Substitutions in a minibinder against an MmcQ/YjbR family protein

The starting design is a 68-residue minibinder that lays two helices across a mostly helical surface of its target, an MmcQ/YjbR family DNA-binding protein from unclassified Adlercreutzia. All structures here are computed, and every gain or loss in binding is a prediction drawn from the modelled interface, not a measurement.

Target sequence: MSAVSSVSDVSDMNGQQESLRDQVFDVAESRYGAKLVRKWPDKNPGYVVLIHPVSRKWFGLVADIPGRYIGLDNIEKLDILNVKADPLLVSSLLHEEGYHPAWHMNKEHWVTIRLDGSVSFEQIEGLLDMSFTLVG

Starting binder sequence: MSSRGLSPRGRLDAYSRFLAWVRDLAERGIRRDPGEEGRIERIAKRLRQRAQARFERDLREHIERARQ

Backbone model:
Amino acid sequence: MSAVSSVSDVSDMNGQQESLRDQVFDVAESRYGAKLVRKWPDKNPGYVVLIHPVSRKWFGLVADIPGRYIGLDNIEKLDILNVKADPLLVSSLLHEEGYHPAWHMNKEHWVTIRLDGSVSFEQIEGLLDMSFTLVG
Amino acid sequence: MSSRGLSPRGRLDAYSRFLAWVRDLAERGIRRDPGEEGRIERIAKRLRQRAQARFERDLREHIERARQ
């Protein structure tokens, strides 16, 4: 049985396996001591900002967005993660499955990652680590 | 696959696979635009340095927990 994330402040389904968004929240809190903040609780309760505990800058944004926001017209809604990255890496990532020009954030310095299984969690963790370091 | 619950060595191995993927991504990017080779190597170097520092920190924490 998958462990329920006890460190997350956000609503989550208690099930047999953790969602990718839950795994991101767990890593962000347990490894980085991140503050998880719902900046838009009324209009977009599923949007959660990952805030660096020292610099207080955003190093991630987890959101449930309509697929059309990133060019996926056949998908009603999906989870994404935005992370900050070196612009050269951003441009290279855009050639890979599961990566899209940043939604909501600066497209030169941020990239959108689909949290739907198209991107391995190993890659997600590495990119979270890079983003955390960049904003600190 | 998640690195949560892995030993410091297991986490270093996972991050090493990530860095190998970044290198592969960079090589494909160089084939598309050869003028970017120097920038890609600088990115890879910074990432390796961060991985080593993270490994050293995780190892120290792991040893300290074992002493408790």

The binder's first helix sets Phe18, Trp21 and Leu25 against the target, flanked by salt bridges from Arg17 and Arg28. Its second helix contributes Ile40, Ile43, Leu47, Arg50 and Arg54, and its loops add further contacts. Each mutant is made from and compared with the working design, the best one so far.

What happens with W21A, in the first helix, where the binder's tryptophan rests against target Leu93, Tyr99 and Gln123? The result is a large predicted loss. The mutant cannot be placed reliably on the target, probably because a methyl group covers so little of the surface that the indole ring did.

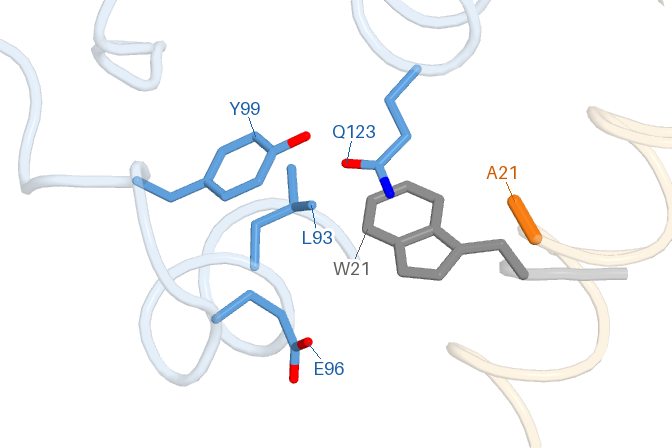
W21A laid onto the earlier pose, with the old side chain gray, the new one orange, and target Leu93, Glu96, Tyr99 and Gln123 blue. These views use one predicted model apiece and draw its polar contacts as dashes; a bond that most other predictions lack is treated as absent in the text.

How does F18L fare, one helical turn away, where the binder's phenylalanine lies on target Gln123, Gly126 and Leu127? It brings a large predicted loss and leaves the binding arrangement uncertain. Glycine exposes a flat patch on a helix, which a ring may cover better than branched leucine.

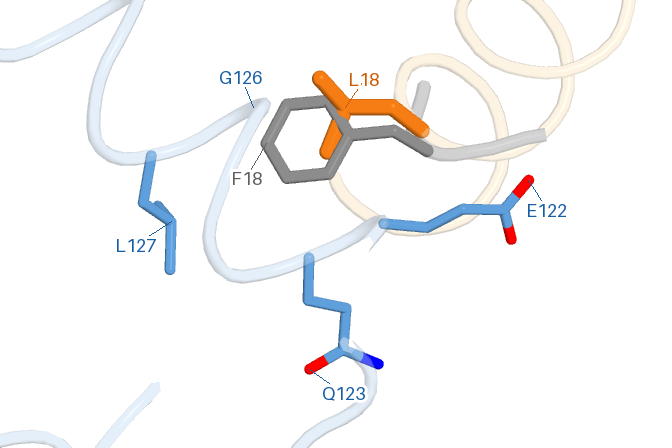
F18L beside target Glu122, Gln123, Gly126 and Leu127.

What about F18H, which offers a different ring to the same patch around target Gly126? Again the predicted loss is large, with no dependable picture of the contacts. Histidine is flat but smaller and more polar than phenylalanine, so a ring alone seems insufficient.

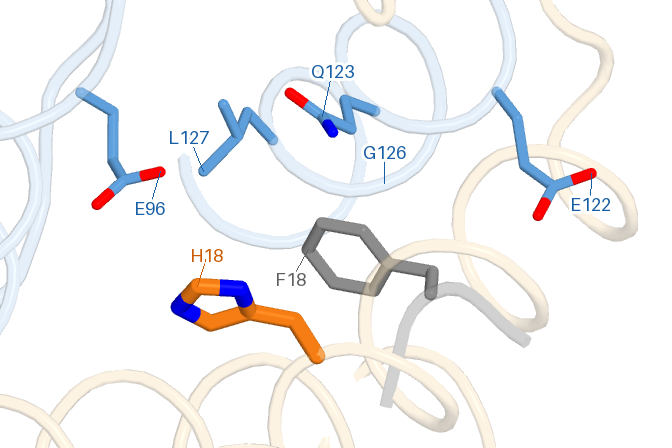
F18H laid onto the earlier pose, with target Glu96, Glu122, Gln123, Gly126 and Leu127.

How does W21Q compare, with glutamine replacing the ring that meets target Leu93, Tyr99 and Gln123? This mutant also shows a large predicted loss, and its position is unresolved. Glutamine can donate a hydrogen bond as tryptophan can, but like alanine it lacks the broad nonpolar face that this site appears to need.

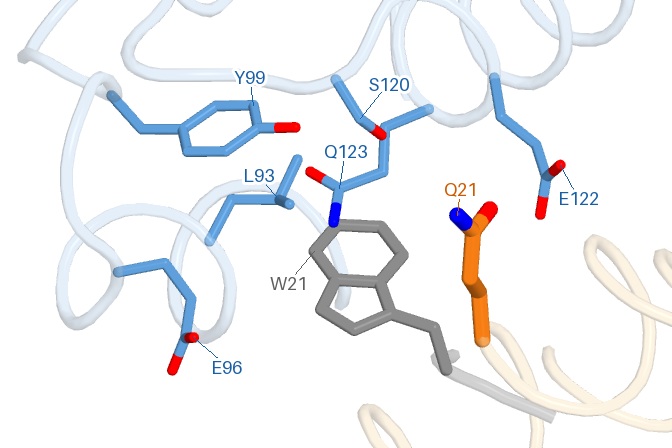
W21Q laid onto the earlier pose, among target residues including Leu93, Glu96, Tyr99 and Gln123.

What does R39H do in the second helix, where the binder's arginine only grazes target Leu88? Predicted binding is about the same, and the substitution is not kept. The histidine hydrogen-bonds to target Asp86 and sits against Leu88, so a new contact need not bring a net benefit.

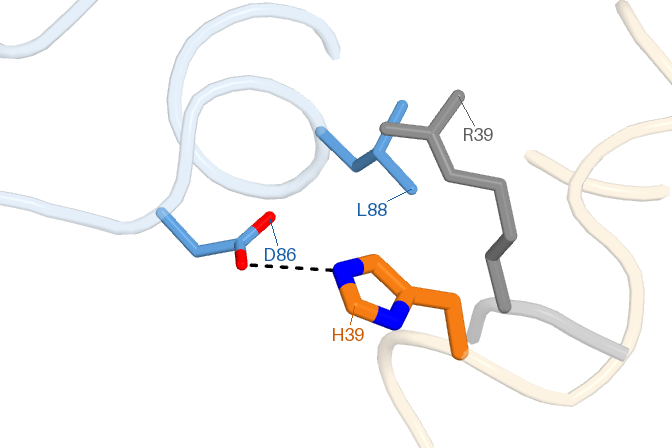
R39H with target Asp86 and Leu88.

What follows from R54K, given that the binder's arginine forms a salt bridge with target Asp129 while pressing against the like-charged Arg31? The prediction hardly moves, and arginine stays. Lysine keeps the bridge and drops the contact with target Arg31, so relief from repulsion may be offset by lost packing.

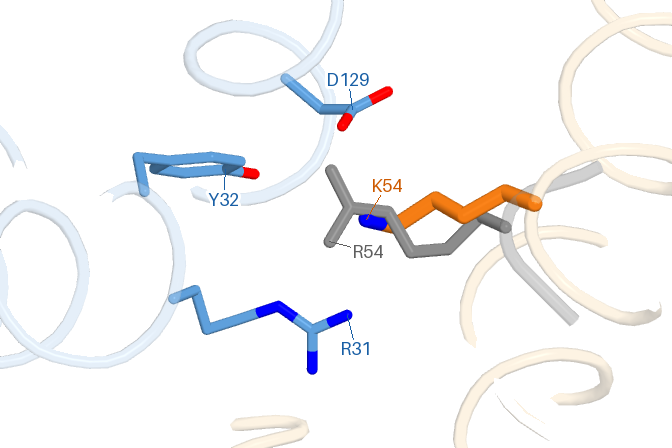
R54K with target Arg31, Tyr32 and Asp129.

What is the effect of F18Y, which adds a hydroxyl to the ring lying on target Gln123, Gly126 and Leu127? It gives a predicted loss, though a smaller one than leucine or histidine. The new contacts are uncertain, but tyrosine plausibly preserves the useful shape while bringing a polar group that is costly to bury.

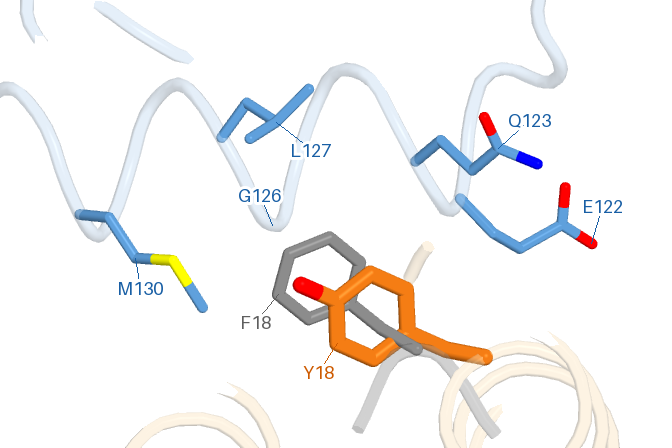
F18Y with target Glu122, Gln123, Gly126, Leu127 and Met130.

How does S3H affect the binder's opening loop, where serine hydrogen-bonds to target Arg31 and Glu125? A loss is predicted, and no trustworthy placement emerges. The bulkier histidine may not fit where the small serine makes those bonds.

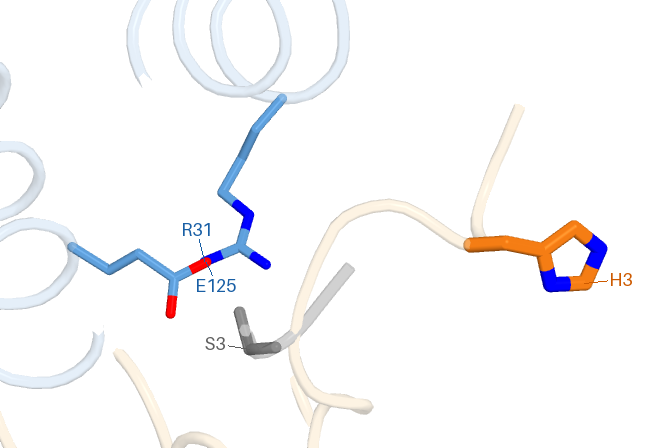
S3H laid onto the earlier pose, with target Arg31 and Glu125.

What comes of R17Q, at a first-helix arginine that lies along target Glu122 and forms a salt bridge with it? The mutant registers a predicted loss, so the starting sequence remains the working design. The modelled complex is too uncertain to inspect, but neutral glutamine cannot preserve the charge pair, a likely cause.

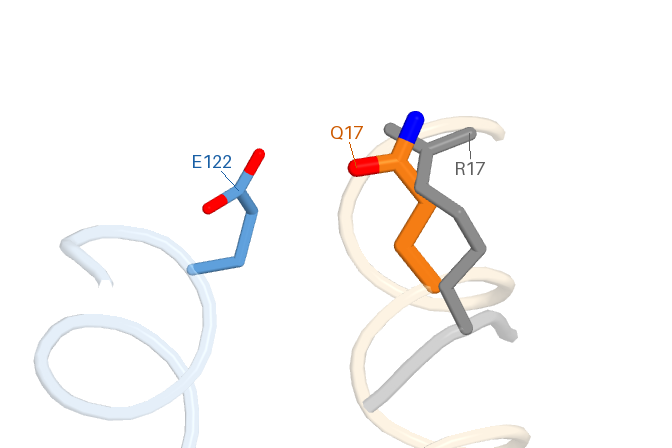
R17Q next to target Glu122.

What does D33H do in the loop between the binder's helices, where aspartate has no lasting contact with the target? It produces a large predicted gain and becomes the working design. The histidine only brushes target Leu88 and Ser91, but contacts shift elsewhere. Binder Trp21 gains a hydrogen bond to target Glu96, binder Ile43 meets target Leu89, and binder Phe18 trades target Leu127 for Glu122. Binder Arg11 is no longer close to the like-charged target Arg31, while binder Ser3 loses its backbone hydrogen bond to target Glu125. Removing a negative charge or reshaping the loop may let the helices seat better, since the light touch of histidine alone hardly explains the gain.

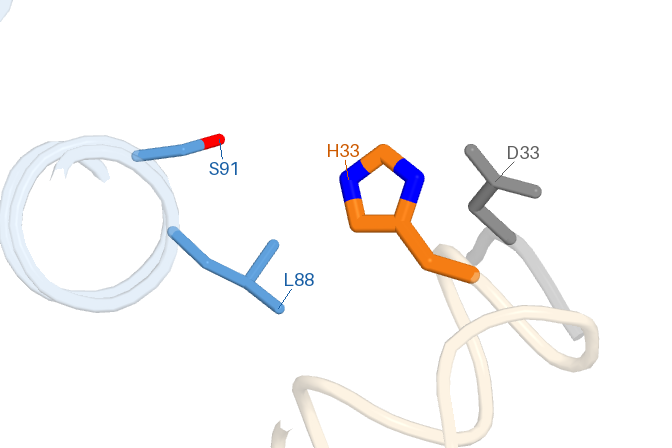
D33H with target Leu88 and Ser91.

How does this working design respond to L47E, where a second-helix leucine rests on target Met130? A large predicted loss follows, and leucine is retained. Glutamate still reaches the methionine, but the contacts that binder Phe18, Trp21 and Ile43 gained with D33H disappear as the two rings settle against other residues. Holding a charge against a nonpolar side chain probably costs favorable contact with water and disturbs the seating.

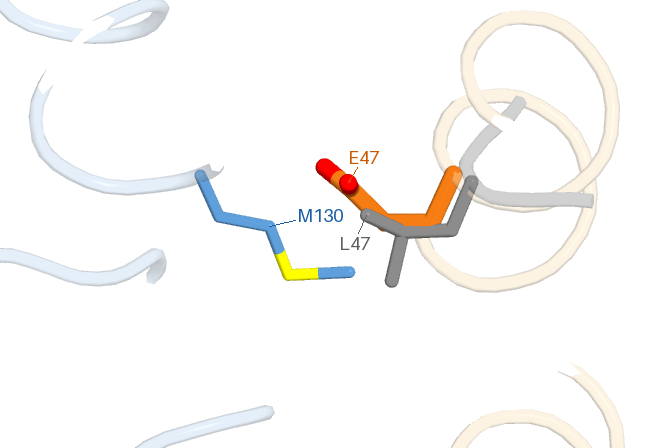
L47E at target Met130, with the old binder laid onto the new pose.

And R11L, at a first-helix arginine that now has no regular partner on the target? This is a predicted gain, and it joins D33H in the working design. Leucine has no steady partner either, although binder Arg50 now lies against target Thr133 and binder Arg54 against target Glu125. Direct contacts at the substituted position do not explain the result; reduced positive charge or better packing within the binder might.

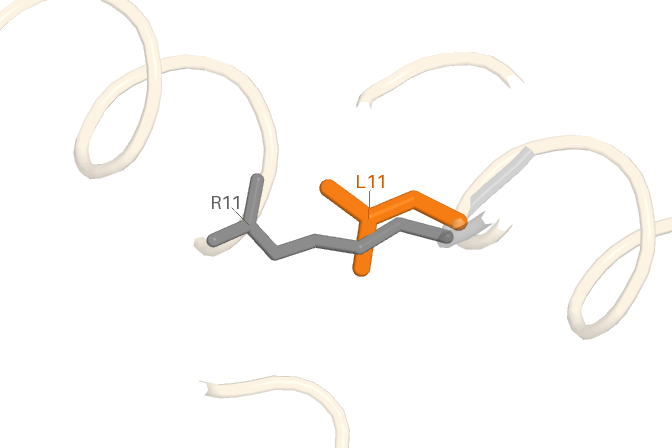
R11L, with no target residue near enough to be drawn.

What happens when I40V shortens a second-helix side chain that touches target Leu88? The prediction is essentially unchanged, so isoleucine stays. Valine still meets Leu88, and binder Ile43 picks up a contact there as binder Glu36 loses one. The packing just gained by binder Arg50 and Arg54 also goes, which suggests that it was not the main benefit of R11L.

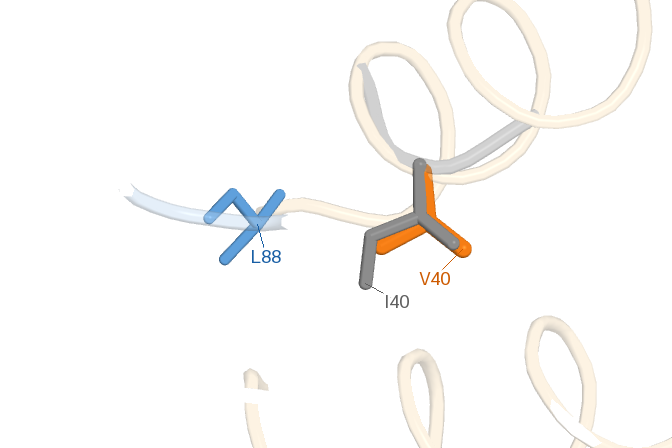
I40V against target Leu88.

What does the charge reversal R46E do, where the binder's second-helix arginine lies on target Met130 and hydrogen-bonds to Thr133? Neither gain nor loss is predicted, and the mutant is set aside. Glutamate keeps the methionine contact, and binder Arg50 takes up a hydrogen bond to target Thr133, perhaps compensating for the one removed.

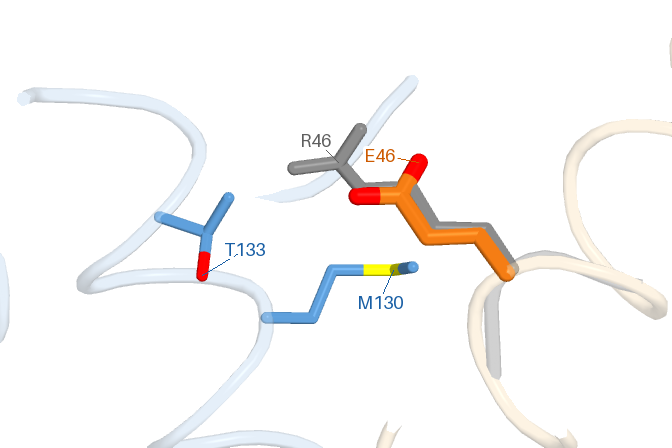
R46E with target Met130 and Thr133.

How does I40L fare, moving the branch point of the side chain that meets target Leu88? It comes out level in the prediction and is not adopted. Leucine maintains the contact, though binder Trp21 loses touch with target Leu127. Together with valine, this suggests that the exact shape of the aliphatic group matters little here.

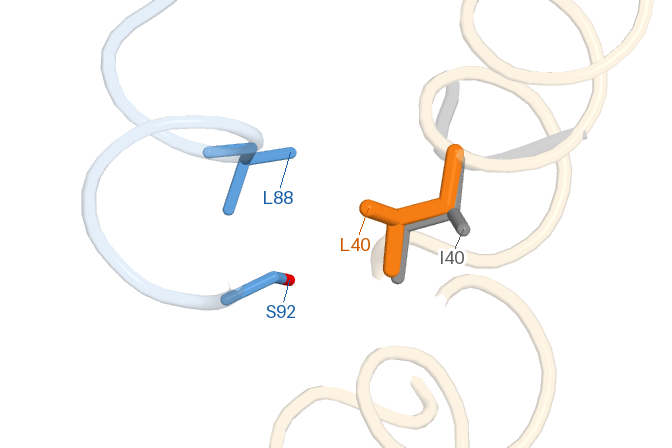
I40L with target Leu88 and Ser92.

What about A14F, where a first-helix alanine sits against target Glu122? Predicted binding holds steady, and alanine remains. The ring spreads over target Phe121, Glu122 and Glu125, and the binder's opening loop gains contacts, but the hydrogen bond from binder Trp21 to target Glu96 is among those lost. These changes may roughly cancel.

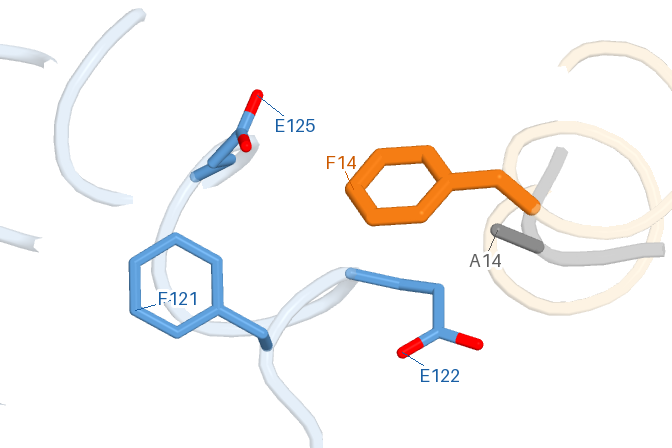
A14F with target Phe121, Glu122 and Glu125.

What is the result of R54A, now that this binder arginine touches target Glu125 and forms a salt bridge with Asp129? The outcome is a predicted loss, and arginine is kept. Alanine makes no lasting contact, and binder Ser2 and Arg17 lose contacts too. Since lysine was tolerated in the starting design, a long, positive side chain reaching target Asp129 seems to be what counts.

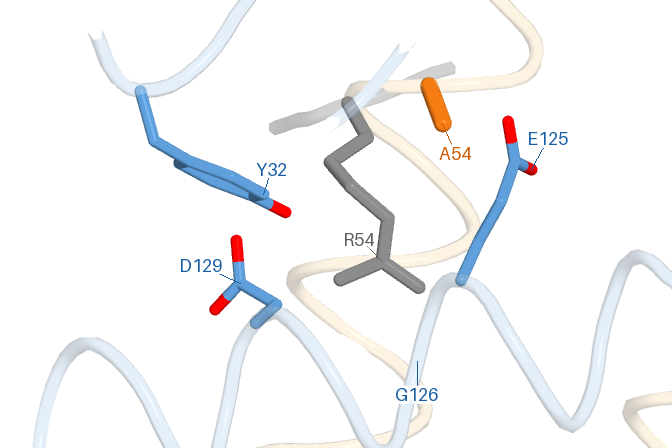
R54A with target Tyr32, Glu125, Gly126 and Asp129.

How does H33T compare, given that the binder's loop histidine now rests on target Leu88 and hydrogen-bonds to Ser91? The predicted loss is large, so histidine stays. The mutant has no reliable placement on the target. Threonine is also uncharged, which implies that the D33H gain involves something about histidine, perhaps its reach or ring shape, beyond the removal of aspartate's charge.

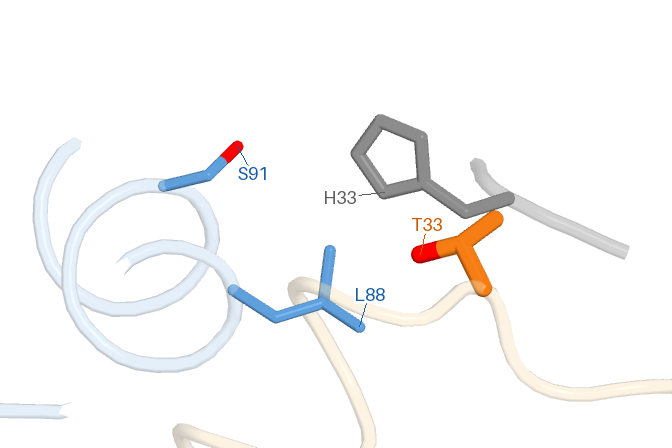
H33T laid onto the earlier pose, with target Leu88 and Ser91.

What does L25V do, where a first-helix leucine meets target Ser92 and Glu96? It makes no appreciable predicted difference and is not carried forward. Valine touches only Glu96, and binder Trp21 loses its hydrogen bond to that residue, suggesting that neither this bond nor the Ser92 contact is essential.

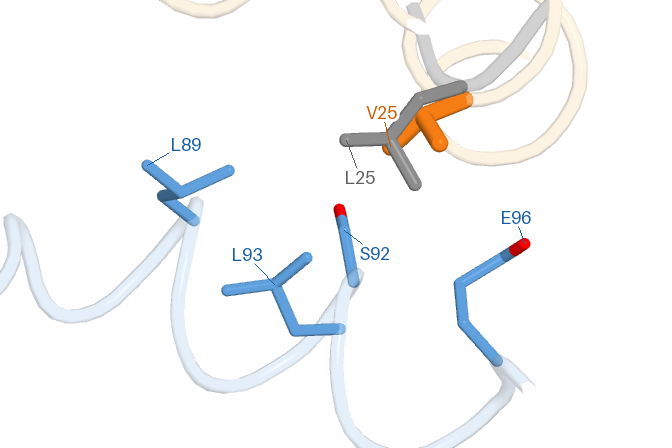
L25V with target Leu89, Ser92, Leu93 and Glu96.

The best design overall carries D33H and R11L, and shows a large predicted gain over the start.

Final binder sequence: MSSRGLSPRGLLDAYSRFLAWVRDLAERGIRRHPGEEGRIERIAKRLRQRAQARFERDLREHIERARQ

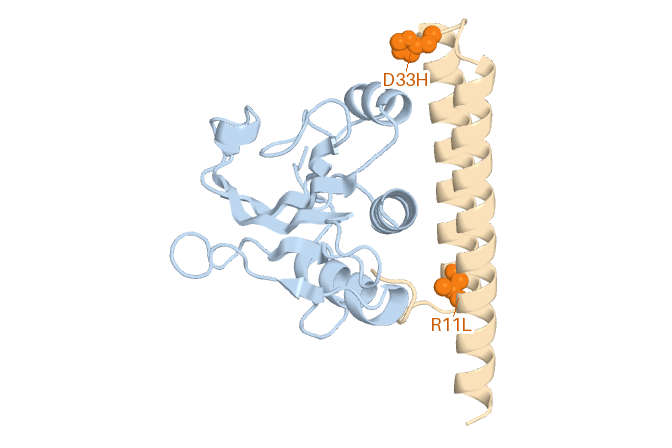
The whole final complex, with the target pale blue, the binder pale orange, and the side chains changed by D33H and R11L as orange spheres.

Against this target, the predictions favor a binder anchored by two aromatic side chains: Phe18 over target Gln123 and Gly126, and Trp21 against target Leu93, Tyr99 and Gln123. They also favor nonpolar Leu47 on target Met130, His33 beside target Leu88 and Ser91, and positive side chains at binder positions 17 and 54 to pair with target Glu122 and Asp129. Leucine is preferred to arginine at binder position 11, apparently for an indirect reason.

Binder positions 14, 25, 39, 40 and 46 accept the substitutions tried without predicted benefit. The changes to avoid, by these predictions, are shrinking either aromatic anchor or making it more polar, placing glutamate at binder position 47, removing the charge at 17 or 54, using aspartate or threonine at 33, and, at least in the starting design, replacing Ser3 with histidine.